# Fitting a minibinder to a strand and its flanks on Swoo_0351

The site on UPF0102 protein Swoo_0351, from Shewanella woodyi, poses a mixed chemical problem. Nonpolar side chains lie among charged ones and exposed backbone groups, so a binder must cover greasy surface while compensating the polar atoms it strips of water. The binder here is an 85-residue helical minibinder. All structures and binding outcomes are computed predictions, not measurements.

Target sequence: MIDNKHQIPREHGQAGEKLAMNYLAERGLNFVEANVRYKFGEIDLIMKDGKEWIFIEVKYRSKAQYGGALNALSPAQIGRLRRAAEHYIQIHKIDAVCRFDLIAIDASQIHWLPNAF

Starting binder: GVDVGSLERLAARISRYADPVDRHQVRAALREVKRLSADPGSTSAERSDALRVFIRLAGVLPRNSGSPEALRIYLQIKALAERAM

Here is the predicted structure of the unmutated complex.
Amino acid sequence: MIDNKHQIPREHGQAGEKLAMNYLAERGLNFVEANVRYKFGEIDLIMKDGKEWIFIEVKYRSKAQYGGALNALSPAQIGRLRRAAEHYIQIHKIDAVCRFDLIAIDASQIHWLPNAF
Amino acid sequence: GVDVGSLERLAARISRYADPVDRHQVRAALREVKRLSADPGSTSAERSDALRVFIRLAGVLPRNSGSPEALRIYLQIKALAERAM
């Protein structure tokens, strides 16, 4: 069965993105794509929950506390994700409501924050 | 039920204050409201949930734009949509 691996990260691996993908897939979300990169922005992970498209930022916590990773989402980072999502929506002709989630990873512990931004 | 025509006109007006992502979100949410409104098999809970999503996503626009006009339009959207719930 290889359908869960259609958009596997580059062979150099993004360990956090793989962890997030597996975590969300185990909870019923469907994998679409990872590591979508444009000059003006990027999307770490794209999943679907039914008809809803979910654009996901994956953040590893630094040695700072858990709250530090959440507080580190700058307007610039949000802007890059939203610009990338805008383009993605356009070229894939997405006509459904979308959502922007955060996956924050601390060691092996994953925190999923739906509608984070 | 839902006055979809009035919601469409208000959504078009408020969308002038939205960036493309926010504009997409409002349009997609209204599309779902329309679909359920036209579906005789839809439940009252489904229709109300779609309206709540629409109100939430439209409410982002006055906040993001800072426009007093966007706020006035949003309040009309909210009042109209809530009456249909």

Each mutant is made from, and compared with, the best design so far, called the parent sequence. Edits are always in the binder.

## The target's central strand and its surroundings

Q25->N likely makes a far better binder than the parent sequence. On binder helix 2, glutamine already rests against target C98 and hydrogen-bonds to its backbone. Asparagine does the same and also meets target V97, while binder V21 trades contact with target R82 for I89. The amide is now on a tether one methylene shorter, which plausibly lets the helix sit more snugly against the strand. N25 is carried forward.

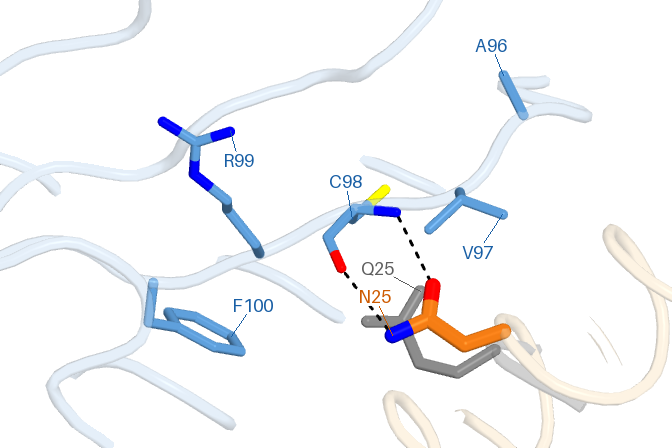
Q25->N beside target A96, V97, C98, R99 and F100, with the old side chain gray, the new one orange and target residues blue. These views use one predicted model apiece and draw its polar contacts as dashes; the discussion ignores those that don't recur across predictions.

Predicted affinity for the V60->D mutant stays about the same. Neither valine nor aspartate at this helix 3 position keeps in contact with the target, so the added charge has no evident partner. The parent sequence retains V60.

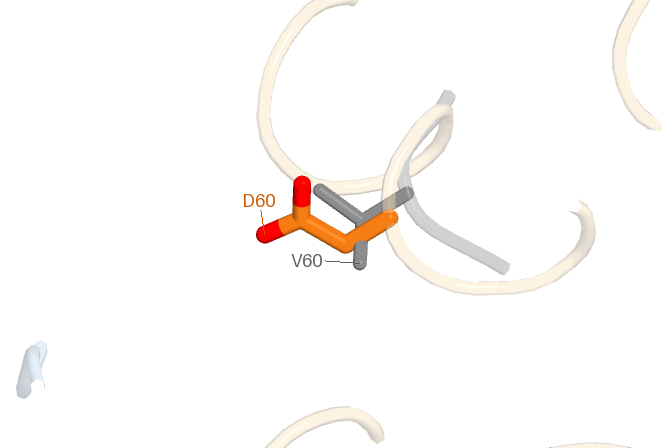
V60->D, with no target residue near enough to draw.

With N25->D, modelled binding is greatly diminished. Asparagine lies against target V97 and C98 and bonds to the C98 backbone, whereas the aspartate mutant cannot be placed reliably on the target. The side chains are nearly the same shape, which points to chemistry as the cause: charged aspartate cannot donate a hydrogen bond and is costly to remove from water. N25 stays.

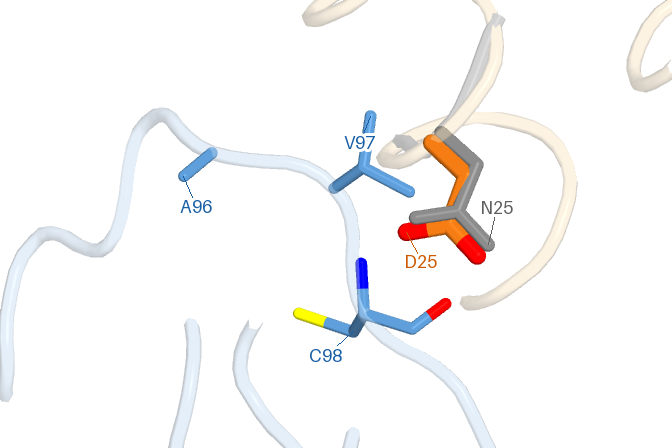
N25->D laid onto the parent sequence's pose, beside target A96, V97 and C98.

The A29->L substitution is predicted to be neutral for affinity. Alanine on helix 2 only grazes target V97; leucine settles against it, but binder A28 loses its own V97 contact. Binder R56 meanwhile gains a salt bridge to target E52 and contact with N115, while approaching the like charge of target R99. These changes may simply cancel, and the edit is set aside.

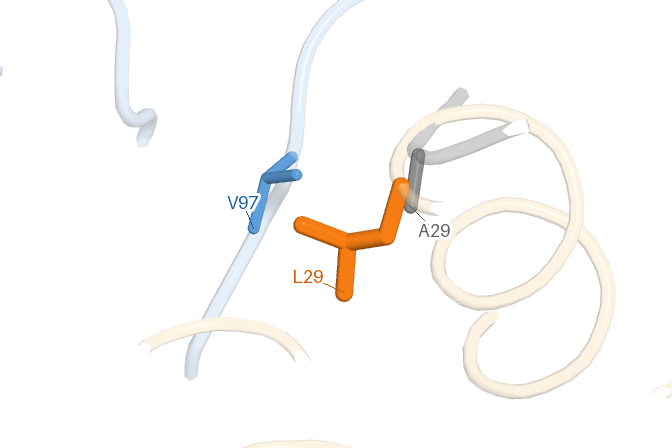
A29->L next to target V97.

For A28->V, the expected outcome is improved engagement of the target. Alanine on helix 2 touches target A96 and V97, while valine in this model rests on A96. Binder R31 regains the salt bridge to target D95 seen in the starting design, and binder H24 loses contact with D95. Valine's extra methyl groups may cover this loop more fully, although the contacts alone do not establish that. V28 joins the parent sequence.

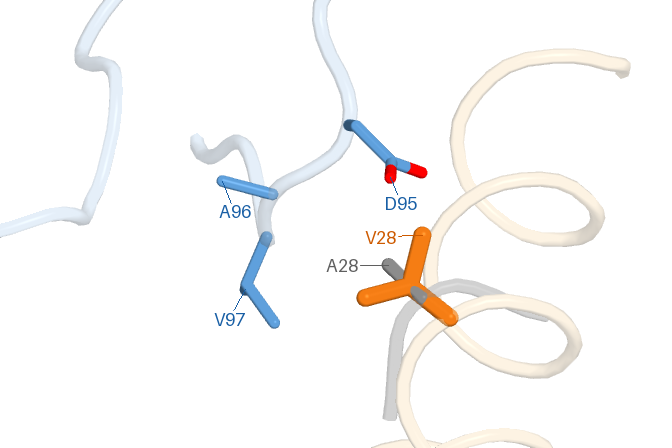
A28->V beside target D95, A96 and V97.

L57->V probably gives a better binder. Leucine on helix 3 presses against target V97, which the shorter valine only brushes. Farther along that helix, however, binder R63 gains a hydrogen bond to the backbone of target A116 and lies against F117. One reading is that removing bulk lets helix 3 settle toward the target's C-terminal loop, so that less contact locally buys a better fit overall. V57 is carried forward alongside N25 and V28.

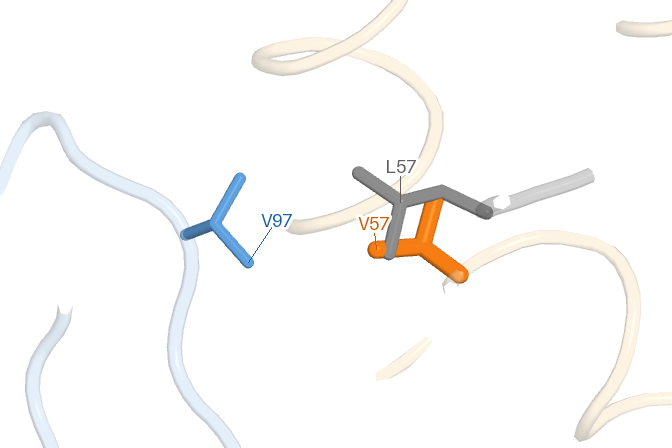
L57->V next to target V97.

## The binder's N-terminus and the rim of the site

G1->P likely leaves the binder on par with the parent sequence. Proline restricts the backbone much more than glycine does, but neither makes lasting contact with the target from this terminal loop. G1 remains.

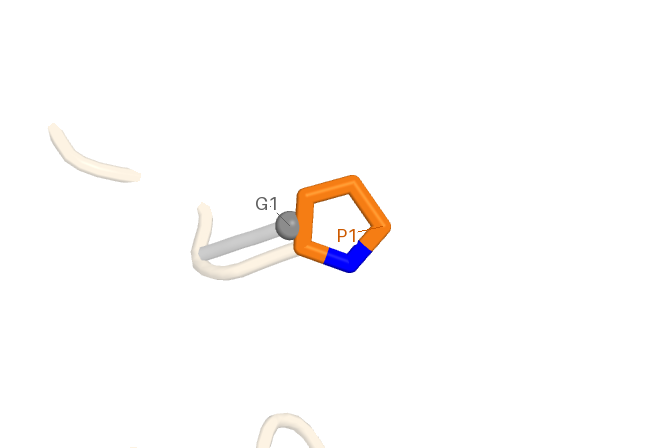
G1->P, with no target residue within drawing range.

Predicted affinity for the P20->A mutant is essentially unchanged. Proline at the start of helix 2 leans on target E86, and alanine does likewise. A small nonpolar side chain seems sufficient here, with or without the ring. The edit is not kept.

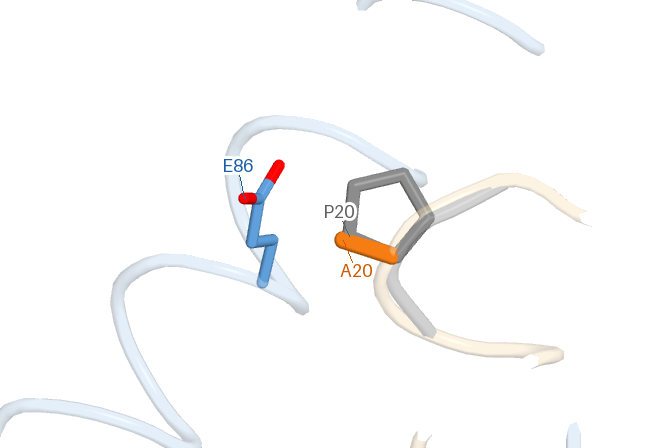
P20->A beside target E86.

In the presence of V60->E, computed binding appears unaffected. In the current parent sequence, valine just skims target N115, and glutamate makes no closer contact. Binder R63 loses its hydrogen bond to the target A116 backbone without evident cost, suggesting that this particular bond is dispensable. V60 stays.

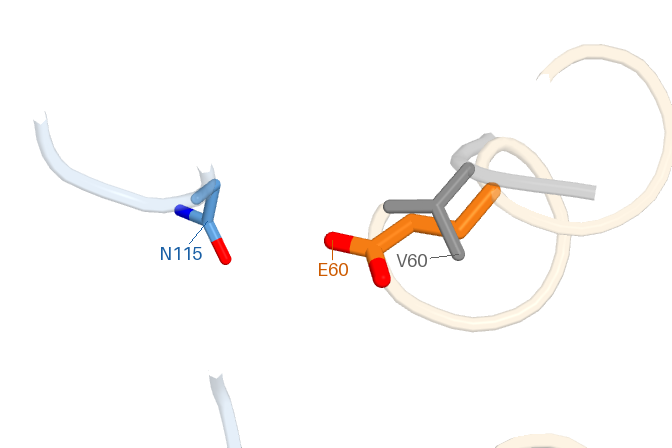
V60->E near target N115.

The N64->E substitution is expected to have little effect on affinity. Asparagine on helix 3 lightly touches target R82 and F117. Glutamate makes fuller contact with F117 but forms no salt bridge with R82, and binder R63 again loses its bond to target A116. Having an opposite charge nearby does not guarantee a pairing. The parent sequence keeps N64.

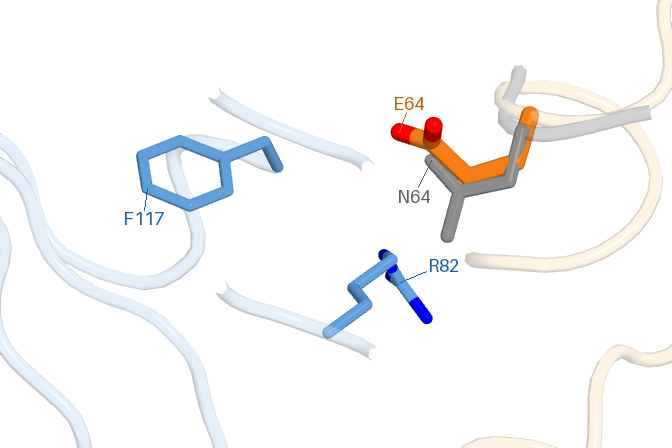
N64->E with target R82 and F117.

The predicted outcome of R56->K is no real change in engagement. Arginine on helix 3 forms a salt bridge with target E52, and lysine preserves it, though close to the positive charge of target R99. Either basic side chain seems to serve, and R56 is retained.

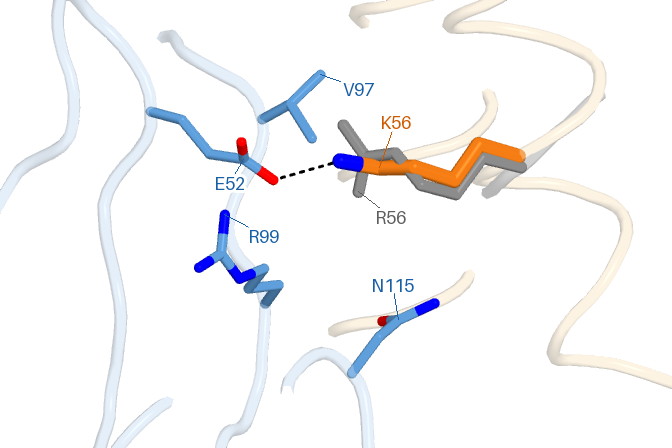
R56->K among target E52, V97, R99 and N115.

## The target's flanking loops and beyond

V60->N is probably a neutral change. Asparagine turns valine's glancing contact with target N115 into a hydrogen bond. Binder R56 also reaches N115, and binder R63 switches a backbone hydrogen bond from target A116 to F117. A new bond at the edge of an interface may only replace one made to water, which could explain the lack of gain. The edit is left behind.

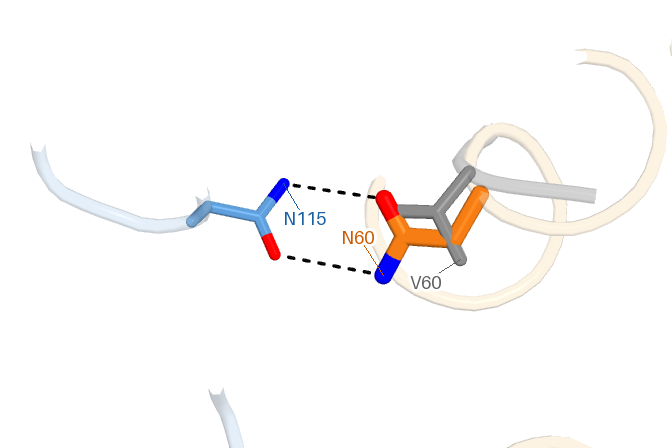
V60->N beside target N115.

R31->K is predicted to bind about as well as the parent sequence. From helix 2, both arginine and lysine form a salt bridge with target D95. Because this swap preserves the charge, it cannot tell us how much the bridge itself is worth. R31 stays.

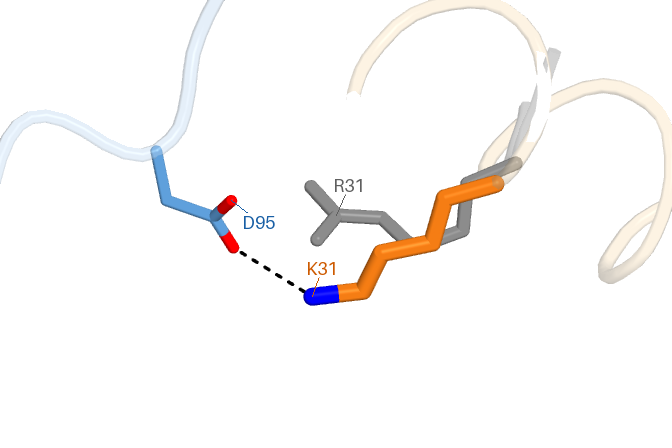
R31->K next to target D95.

Computed affinity for the K78->R mutant holds level. This position is on helix 4, where neither side chain consistently reaches the target, and the charge is the same either way. The edit is not adopted.

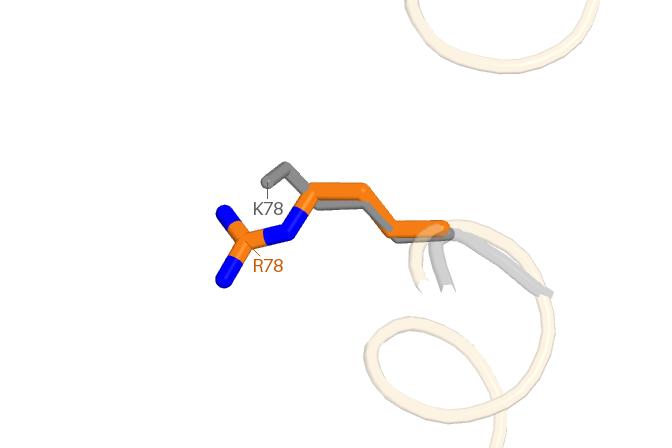
K78->R, with no target residue close enough to show.

With R63->P, predicted binding falls sharply. Arginine on helix 3 hydrogen-bonds to the backbone of target N115 and A116 and lies against F117; proline keeps no stable hold on the target. Proline also lacks the backbone NH used in helical hydrogen bonding and may distort this part of the binder. Lost contacts and altered shape could both contribute, and this mutant cannot separate them. R63 is retained.

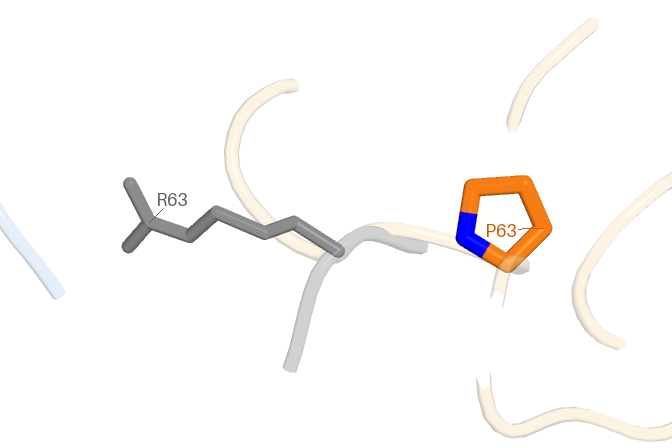
R63->P with the parent binder laid onto the mutant's pose and no target residue near enough to draw.

The R31->L substitution is modelled as neutral for affinity. Leucine gives up arginine's salt bridge to target D95 and finds no regular contact in its place, while binder R63 comes near the like charge of target R82. The bridge therefore seems to add little, perhaps because water solvates the separated charges about as well. The parent sequence is unchanged.

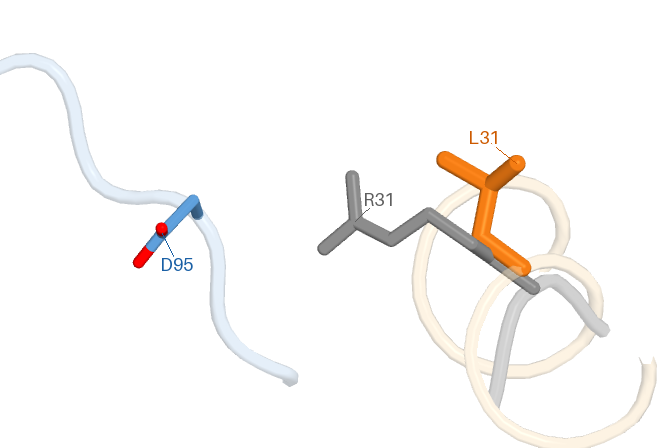
R31->L with target D95.

For R31->A, expected engagement of the target is much the same. Alanine removes most of the side chain along with the salt bridge to target D95, and binder R63 loses its bond to the target A116 backbone. Taken with lysine and leucine, this suggests that position 31 requires neither charge nor bulk. The edit is not carried forward.

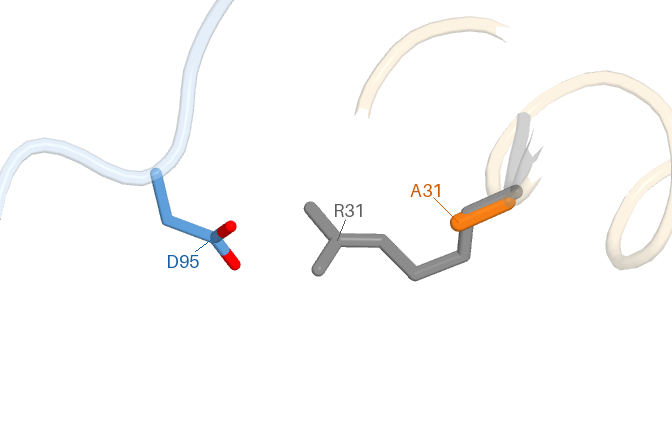
R31->A with target D95.

V60->D, now in a parent sequence that includes V28 and V57, is again probably neutral. This time aspartate hydrogen-bonds to target N115, which valine scarcely reaches. Binder R63 moves a backbone bond from target A116 to F117, and binder R56 approaches the positive target R99. Valine, glutamate, asparagine and aspartate all fare alike, as one might expect of a position still largely open to water. V60 remains.

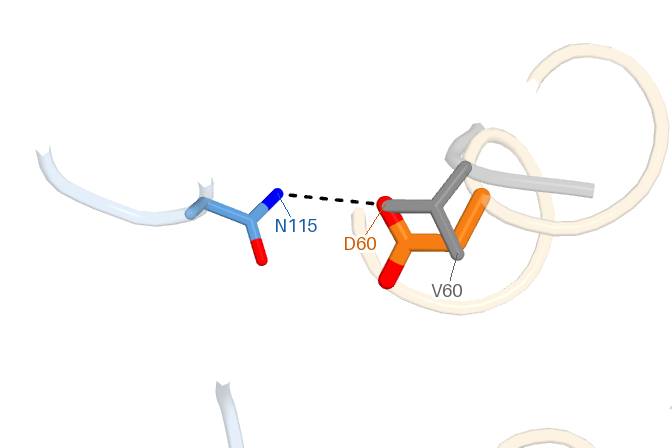
V60->D beside target N115.

R31->P likely yields a binder comparable to the parent sequence. The salt bridge to target D95 disappears, and proline makes no sustained target contact. Tolerance of the lost bridge fits the other edits here, but the contacts do not explain why proline in helix 2 carries no apparent penalty. The edit is not kept.

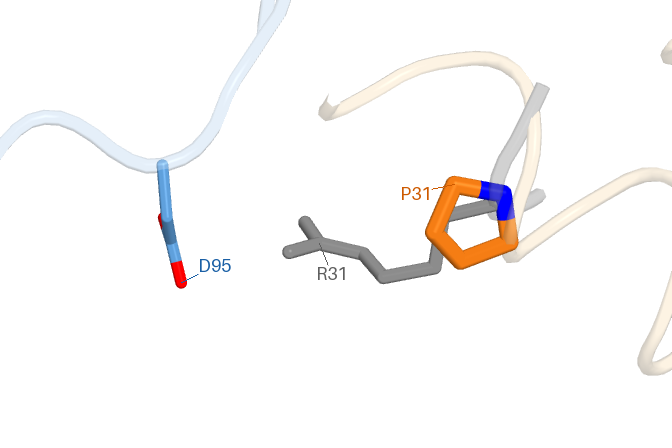
R31->P with target D95.

## The interface as a whole

The best design in the series carries Q25->N + A28->V + L57->V. It is predicted to bind far better than the starting design, and its interface is modelled with confidence.

Final binder: GVDVGSLERLAARISRYADPVDRHNVRVALREVKRLSADPGSTSAERSDALRVFIRVAGVLPRNSGSPEALRIYLQIKALAERAM

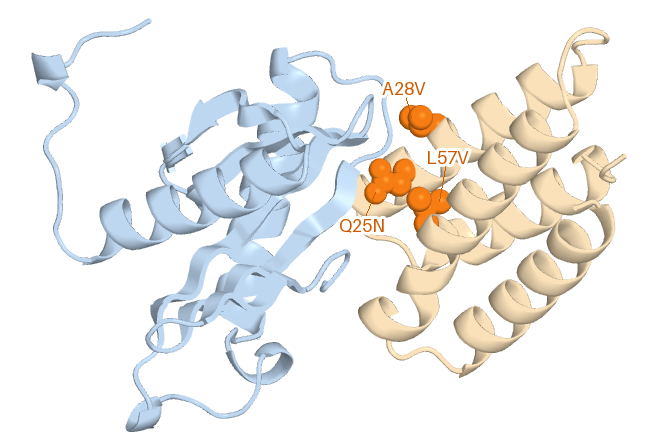
The final complex, with the target pale blue, the binder pale orange and side chains that differ from the start as orange spheres.

The predictions favor a binder that lays helix 2 along the target's strand and presents a short, neutral amide to its backbone. Binder N25 fills that role, bonding to target C98 and touching V97; glutamine and aspartate both fare far worse. Nearby, modest nonpolar side chains are favored: valine over alanine at binder position 28, which in the final model meets target D95, A96 and V97, and valine over leucine at position 57. On helix 3, the predictions support keeping R63, which bonds to the backbone of target N115 and A116 and rests on F117.

Other binder residues complete the modelled interface. D19 and D22 pair with target R82, V21 sits against target A85, E86, I89 and F100, and H24 touches target I89 while bonding to the A96 backbone. These positions are never edited, so their individual worth is untested. Binder position 56 accepts either arginine or lysine opposite target E52, and positions 20, 29, 31, 60 and 64 tolerate the replacements tried without benefit. What the predictions most strongly disfavor is extra length or negative charge at binder position 25, and proline in place of the arginine at position 63.